A lone tryptophan stands out in this site, a largely helical surface where hydrophobic side chains lie among charged ones. The target is an erythromycin biosynthesis protein CIII-like C-terminal domain-containing protein from Micromonosporaceae.

Target sequence: MLVTLGTLVNRKELLTRVLAELARIPVDCVLAAGDRAAEIAAHAPAHVQVQPFADLGRLAASCTALICHGGFGSILHAVVHGLPVTVLPYNADQEWNAERMRAIGAGRRVGWDELGDGALAAAVEEMHSPPPLRAARLLAAELGSMPSPDQVADLLTAEIGATR

The binder is a 76-residue minibinder that meets the target mainly through helices 1 and 2.

Starting sequence: SALTPAERELLFDLLGARYKEAEKYFKELRAETDIEDPEENRKLFIAQWLADGWMSLLERVFGMSRASVRRRIYGQ

Backbone model:
Amino acid sequence: MLVTLGTLVNRKELLTRVLAELARIPVDCVLAAGDRAAEIAAHAPAHVQVQPFADLGRLAASCTALICHGGFGSILHAVVHGLPVTVLPYNADQEWNAERMRAIGAGRRVGWDELGDGALAAAVEEMHSPPPLRAARLLAAELGSMPSPDQVADLLTAEIGATR
Amino acid sequence: SALTPAERELLFDLLGARYKEAEKYFKELRAETDIEDPEENRKLFIAQWLADGWMSLLERVFGMSRASVRRRIYGQ
């Protein structure tokens, strides 16, 4: 499982609260903690690997789910790789993204005020069940059938170079 | 293979036009979508994925920040 919080990693109190909840969840995970990675790692349990950066593109094949703050970049990475998400939203845009993921059945919202109540553990268990996984995989398959921007750019580059 | 500066400028303009169209479509669709309808919500995710994909590509290929890419596409 991958945990990424975007710029919220600059808030040590939020990272510490998330780490405390992950310690109580018996799922191997990677926590992307930015510049605080070394400081946070000193308090991490054995099943939580703390890193400054996590390349979701490389880790997605070995990940079963994502916990994130609900930033567009994190949501889109989860969707492309067919990962169910648990969202800890901090602002209105992140709340909206959390609601969109819930509405399609591939995500669940957990409030920051719900940490310590077992809500994160319950969400993680739910996101590892078949219904959210099926919903996430369906959307990923639809995206995977489409030409990517990278593929289009490669064709244009070749065409431009060939017109000399 | 390496493109000339003029060819790179042409490439930016072509990819920038793709981003501009994708962003417009995403914003229009966002305004009209009922996210409680799974099919409408999925279409909105696809539109968002395309717009973000074009921007990320422009940032990466041209070594530019998102703000710099937007300024060049939409003007000052």

Every structure here, and every effect on binding, is a model's computed judgment rather than a measurement. Each mutant is compared with the parent, the best design so far, and every substitution is in the binder.

## Mutant 1: F45R

Phe45, on binder helix 2, sits among the target's Ile75, Val79, Arg100, Met101, Ile104 and Leu139. According to the structural model, F45R greatly decreases binding. The mutant cannot be placed reliably on the target, probably because this mostly hydrophobic pocket cannot accommodate a buried charge. The parent stays.

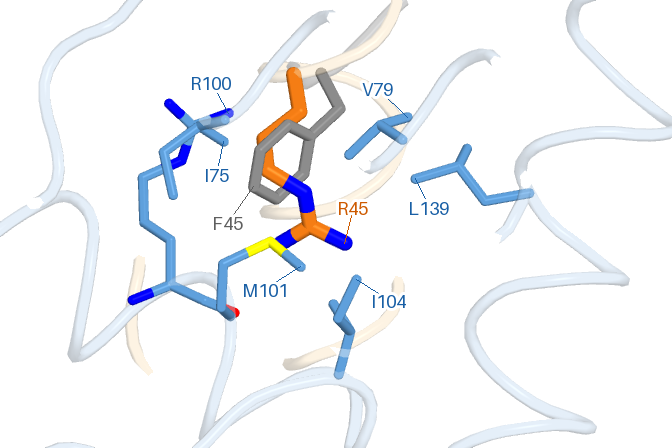
F45R laid onto the parent's pose, with the old side chain gray, the new one orange, and target residues Ile75, Val79, Arg100, Met101, Ile104 and Leu139 blue. Here and below, any dashes link polar atoms that lie close in one sampled model; the discussion ignores those that don't recur across predictions.

## Mutant 2: I35P

Ile35, in the loop between binder helices 1 and 2, rests against the target's Glu99 and Arg100. With I35P, the binder is expected to bind much more tightly, and this mutant becomes the parent.

Pro35 only grazes target Glu99, Arg102 and Ala103, but binder Phe26 now reaches target Trp96, and binder Pro38 meets target Ile104. Binder Asn41 trades its hydrogen bond to the backbone of target Arg100 for another to the same residue, while it and binder Phe45 stop packing against that arginine. The benefit may come from this resettling around the loop.

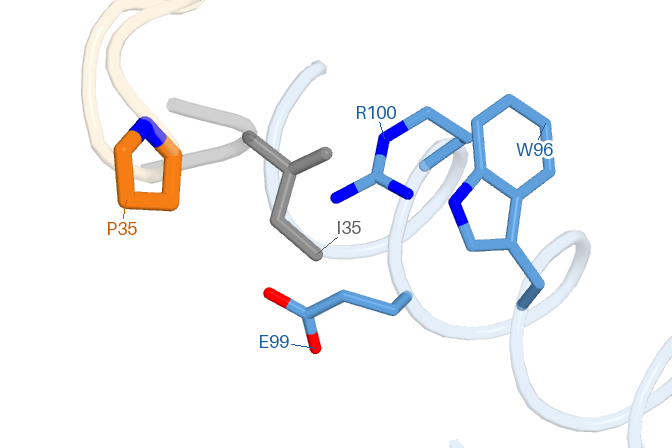
I35P with target residues Trp96, Glu99 and Arg100.

## Mutant 3: N41V

Asn41, on binder helix 2, hydrogen-bonds to the target's Arg100 and touches its Ala103. Our computational screen predicts that N41V sharply weakens binding. Val41 contacts target Arg100, Ala103 and Ile104, but its side chain cannot hydrogen-bond. Binder Gln48 picks up a bond to that arginine, while binder Pro38, Leu44 and Phe45 lose some earlier contacts. The position seems to need its polar link, and Asn41 stays.

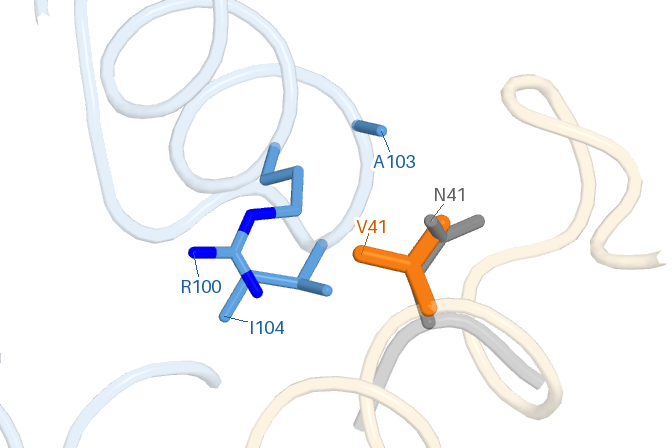
N41V with target residues Arg100, Ala103 and Ile104.

## Mutant 4: L50A

Leu50, on binder helix 2, leans on the target's Pro149. The model indicates that L50A decreases binding. Ala50 makes no lasting contact with the target, likely because a methyl group is too short to reach the proline ring. Leucine is retained.

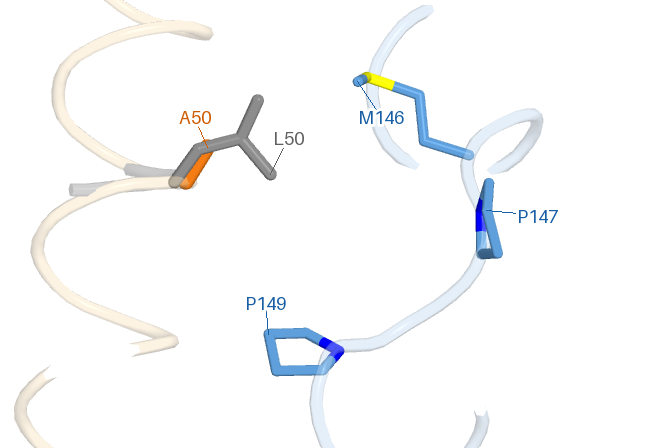
L50A with target residues Met146, Pro147 and Pro149.

## Mutant 5: Q48R

Gln48, on binder helix 2, touches the target's Phe72 and hydrogen-bonds to its Asn97. With Q48R, the binder is expected to bind about as tightly. Arg48 keeps both interactions, reaches target Trp96 and forms a salt bridge with target Asp93, while binder Arg30 leaves that tryptophan. The gains may be offset by this loss or by the cost of stripping water from the charges. The parent is unchanged.

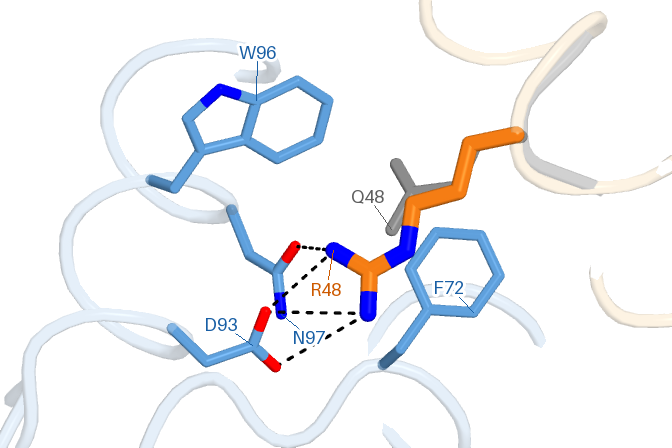
Q48R with target residues Phe72, Asp93, Trp96 and Asn97.

## Mutant 6: W49Y

Trp49, on binder helix 2, lies against the target's Phe72, Leu76, Leu143 and Ser148. In the screen, W49Y is predicted to leave binding essentially unchanged. Tyr49 loses the serine but keeps the hydrophobic partners, suggesting that a smaller aromatic ring covers what matters. Trp49 stays.

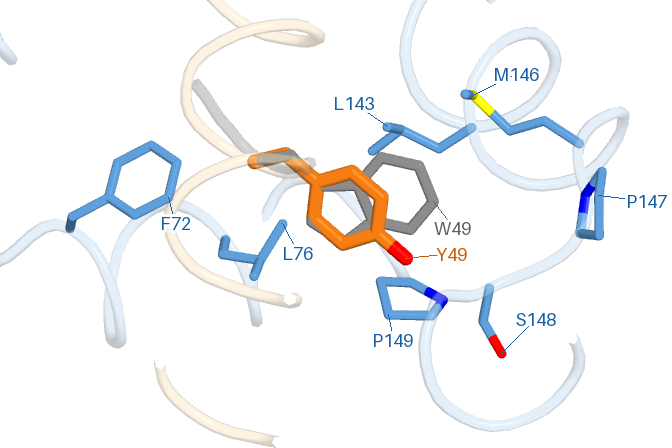
W49Y with target residues Phe72, Leu76, Leu143 and Met146 through Pro149.

## Mutant 7: R42F

Arg42, on binder helix 2, runs along the target's Ile104, Leu138 and Leu139 and forms a salt bridge with its Glu142. According to the model, R42F greatly decreases binding. Phe42 touches both leucines and the glutamate, but the salt bridge is gone, and both it and binder Pro38 are out of contact with target Ile104. Arginine probably suits this spot by offering a nonpolar stem with a charged tip, and it is retained.

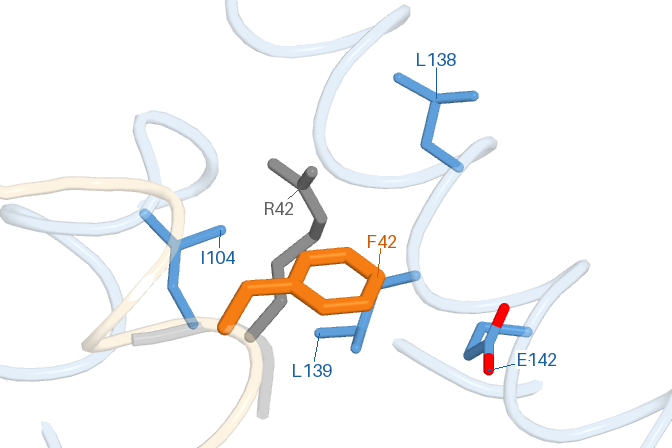
R42F with target residues Ile104, Leu138, Leu139 and Glu142.

## Mutant 8: L14D

Leu14, on binder helix 1, only brushes the target's Leu156 and Ile160. With L14D, binding is expected to be about as tight as before. Asp14 contacts target Leu156, while binder Leu10 loses target Ile160. The position is probably exposed enough for a charge to remain in water. The substitution is not carried forward.

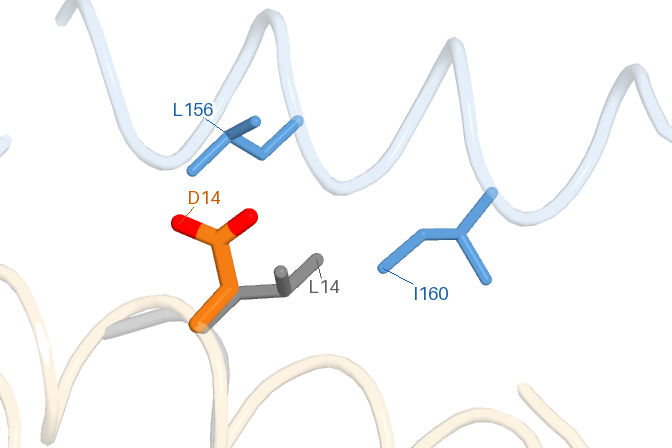
L14D with target residues Leu156 and Ile160.

## Mutant 9: S1D

Ser1, at the binder's N-terminus, makes glancing contact with the target's Arg164. The screen predicts no real change in binding for S1D. Asp1 forms a salt bridge with that arginine, but an exposed ion pair between chain ends is likely worth little. The parent stays.

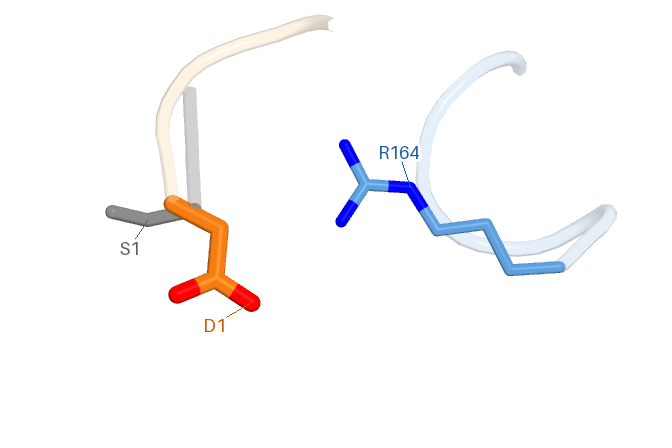
S1D with target residue Arg164.

## Mutant 10: A2E

Ala2, in the binder's opening loop, has a backbone hydrogen bond to the target's Arg164. In the model, A2E leaves binding largely unaffected. Glu2 keeps that bond and adds nothing, as seems reasonable for an interaction made by the main chain. Alanine is retained.

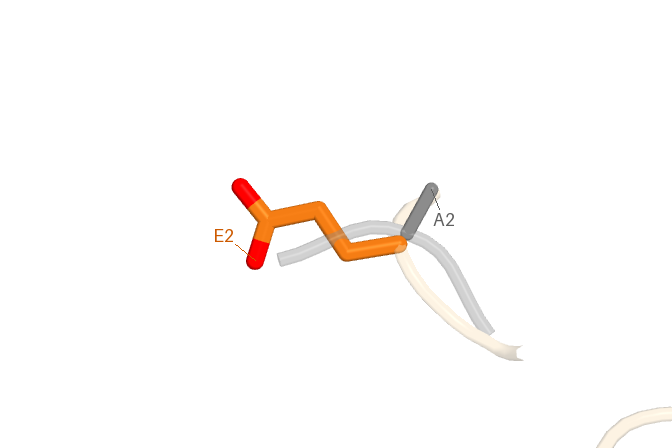
A2E, with no target residue close enough to be drawn.

## Mutant 11: P35A

Pro35, in the binder's connecting loop, skims the target's Glu99, Arg102 and Ala103. With P35A, the binder is expected to hold on about as tightly. Ala35 makes the same faint contacts. This suggests that the earlier gain owes more to removing the bulky, branched isoleucine than to proline's rigidity. Pro35 stays.

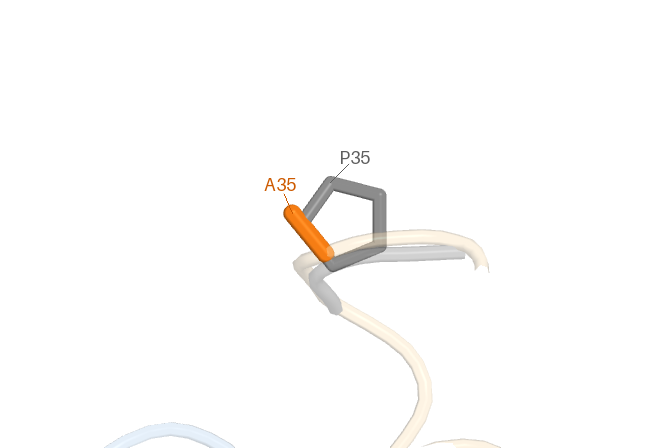
P35A, with no target residue near enough to show.

## Mutant 12: E36V

Glu36, in the same binder loop, forms a salt bridge with the target's Arg102 and lies near its like-charged Glu99. Our screen predicts that E36V weakens binding severely. Val36 has no stable target contact, and binder Trp49 loses target Phe72. The salt bridge apparently outweighs the nearby repulsion, though valine may also suit the loop poorly. Glutamate is retained.

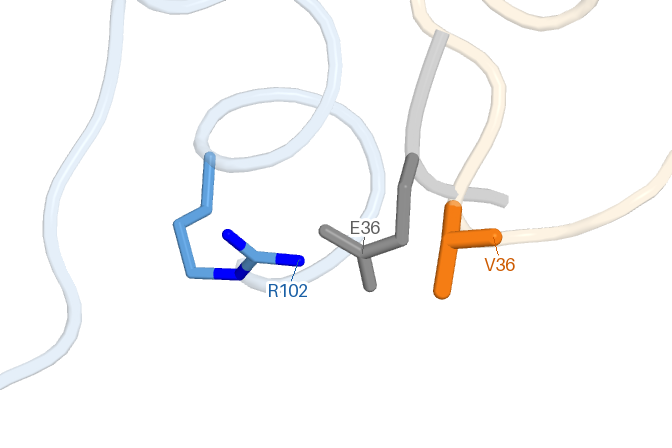
E36V with target residue Arg102.

## Mutant 13: L14K

The parent's Leu14 lies at the fringe of the target's Leu156 and Ile160. According to the model, L14K leaves binding about the same. Lys14 rests against both, presumably through its methylene chain. Tolerance of either charge suggests that this position contributes little. The parent is unchanged.

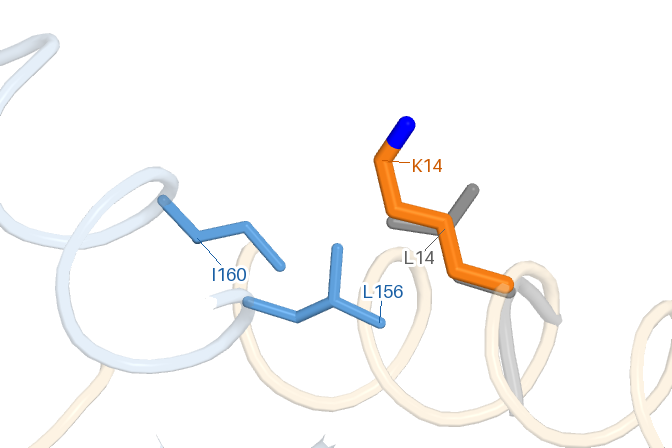
L14K with target residues Leu156 and Ile160.

## Mutant 14: S1K

The binder's Ser1 is just within reach of the target's Arg164. With S1K, the expected binding is about as tight as the parent's. Lys1 finds no steady partner. Serine, aspartate and lysine all fare alike, consistent with a mobile terminus. Serine stays.

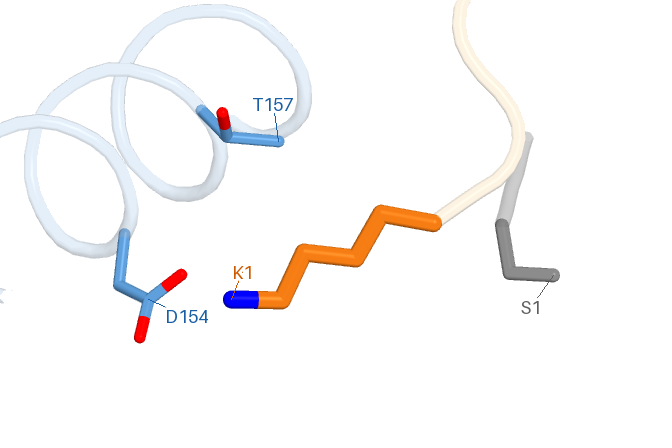
S1K, with the parent laid onto the mutant's pose, beside target residues Asp154 and Thr157.

## Mutant 15: F45R

In the parent carrying Pro35, Phe45 is surrounded by the target's Phe72, Ile75, Leu76, Val79, Met101, Ile104, Leu139 and Leu143. The screen predicts that F45R greatly weakens binding here too. Again no dependable bound arrangement emerges, and a charge in a hydrophobic pocket remains the likely cause. Phenylalanine is retained.

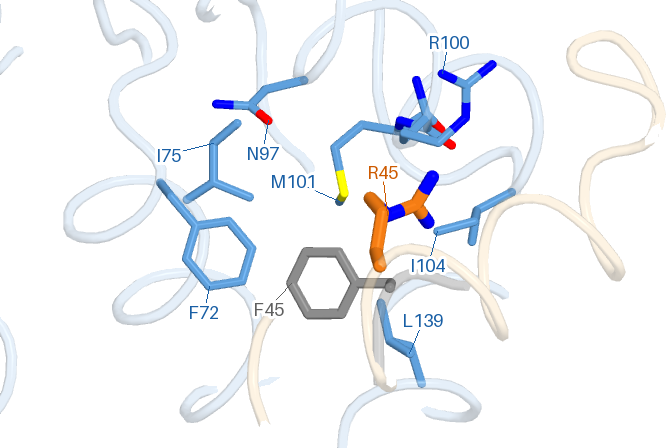
F45R laid onto the parent's pose, with target residues Phe72, Ile75, Asn97, Arg100, Met101, Ile104 and Leu139.

## Mutant 16: W54Y

Trp54, on binder helix 2, covers the target's Pro149 and Val152. According to the structural model, W54Y increases binding, and this mutant becomes the parent. Tyr54 keeps the same partners, and binder Leu15 gains contact with target Leu156. The smaller ring may let helix 1 settle closer, though the contacts at position 54 do not themselves explain the gain.

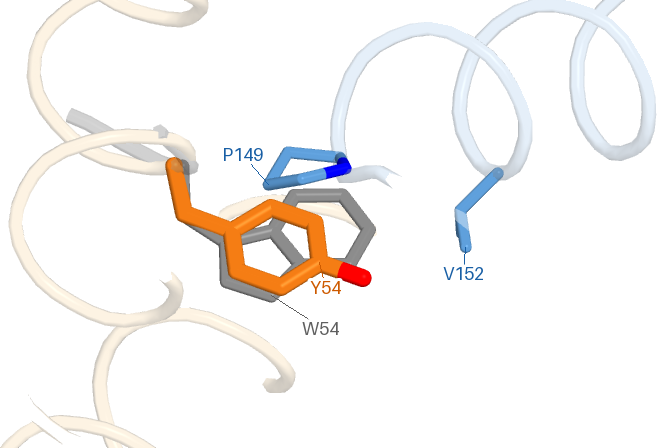
W54Y with target residues Pro149 and Val152.

## Mutant 17: L57V

Leu57, on binder helix 2, touches the target's Pro149 and Ala153. With L57V, the binder is expected to bind more tightly, and the substitution is kept. Val57 contacts target Pro149 and Asp150, leaving the alanine, while binder Leu11 gains target Leu156. Here too, less bulk may help helix 1 approach the target.

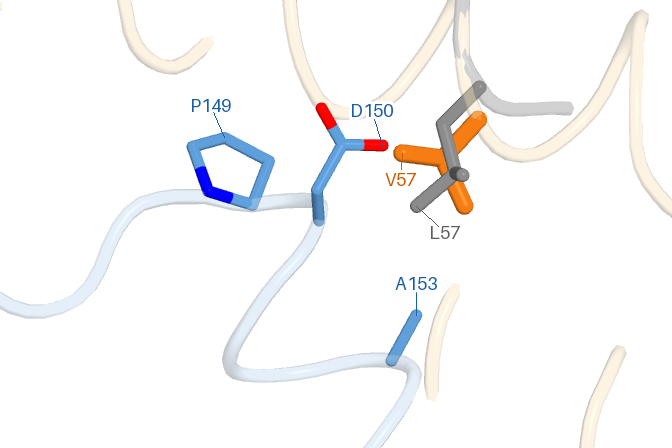
L57V with target residues Pro149, Asp150 and Ala153.

## The resulting design

The best design overall carries I35P, W54Y and L57V. It is predicted to bind far better than the starting design, and its interface is modelled with confidence.

Final sequence: SALTPAERELLFDLLGARYKEAEKYFKELRAETDPEDPEENRKLFIAQWLADGYMSVLERVFGMSRASVRRRIYGQ

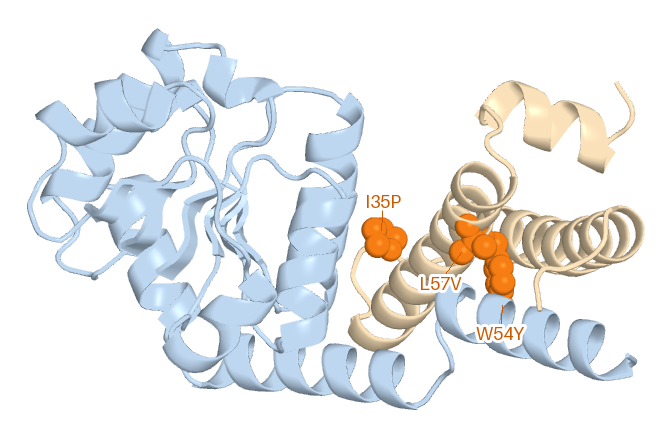
The whole final complex, with the target pale blue, the binder pale orange and the side chains that differ from the start as orange spheres.

## What this target wants

The predictions favor an interface built on binder helix 2, with Phe45 filling the hydrophobic pocket around the target's Ile75, Val79, Met101, Ile104 and Leu139. Beside it, binder position 49 takes either tryptophan or tyrosine, and position 50 does better with leucine's reach toward target Pro149 than with alanine.

Around this core, they favor matched polar partners: binder Asn41 with target Arg100, binder Arg42 with target Glu142, and binder Glu36 with target Arg102. They also favor less bulk at certain binder positions, with proline or alanine over isoleucine at 35, tyrosine over tryptophan at 54, and valine over leucine at 57. The charges tried at binder positions 1, 2, 14 and 48 bring no predicted gain, even when they form a new salt bridge.

The changes the predictions most disfavor are putting arginine into the pocket at binder position 45 and replacing the polar side chains at 36, 41 or 42 with hydrophobic ones.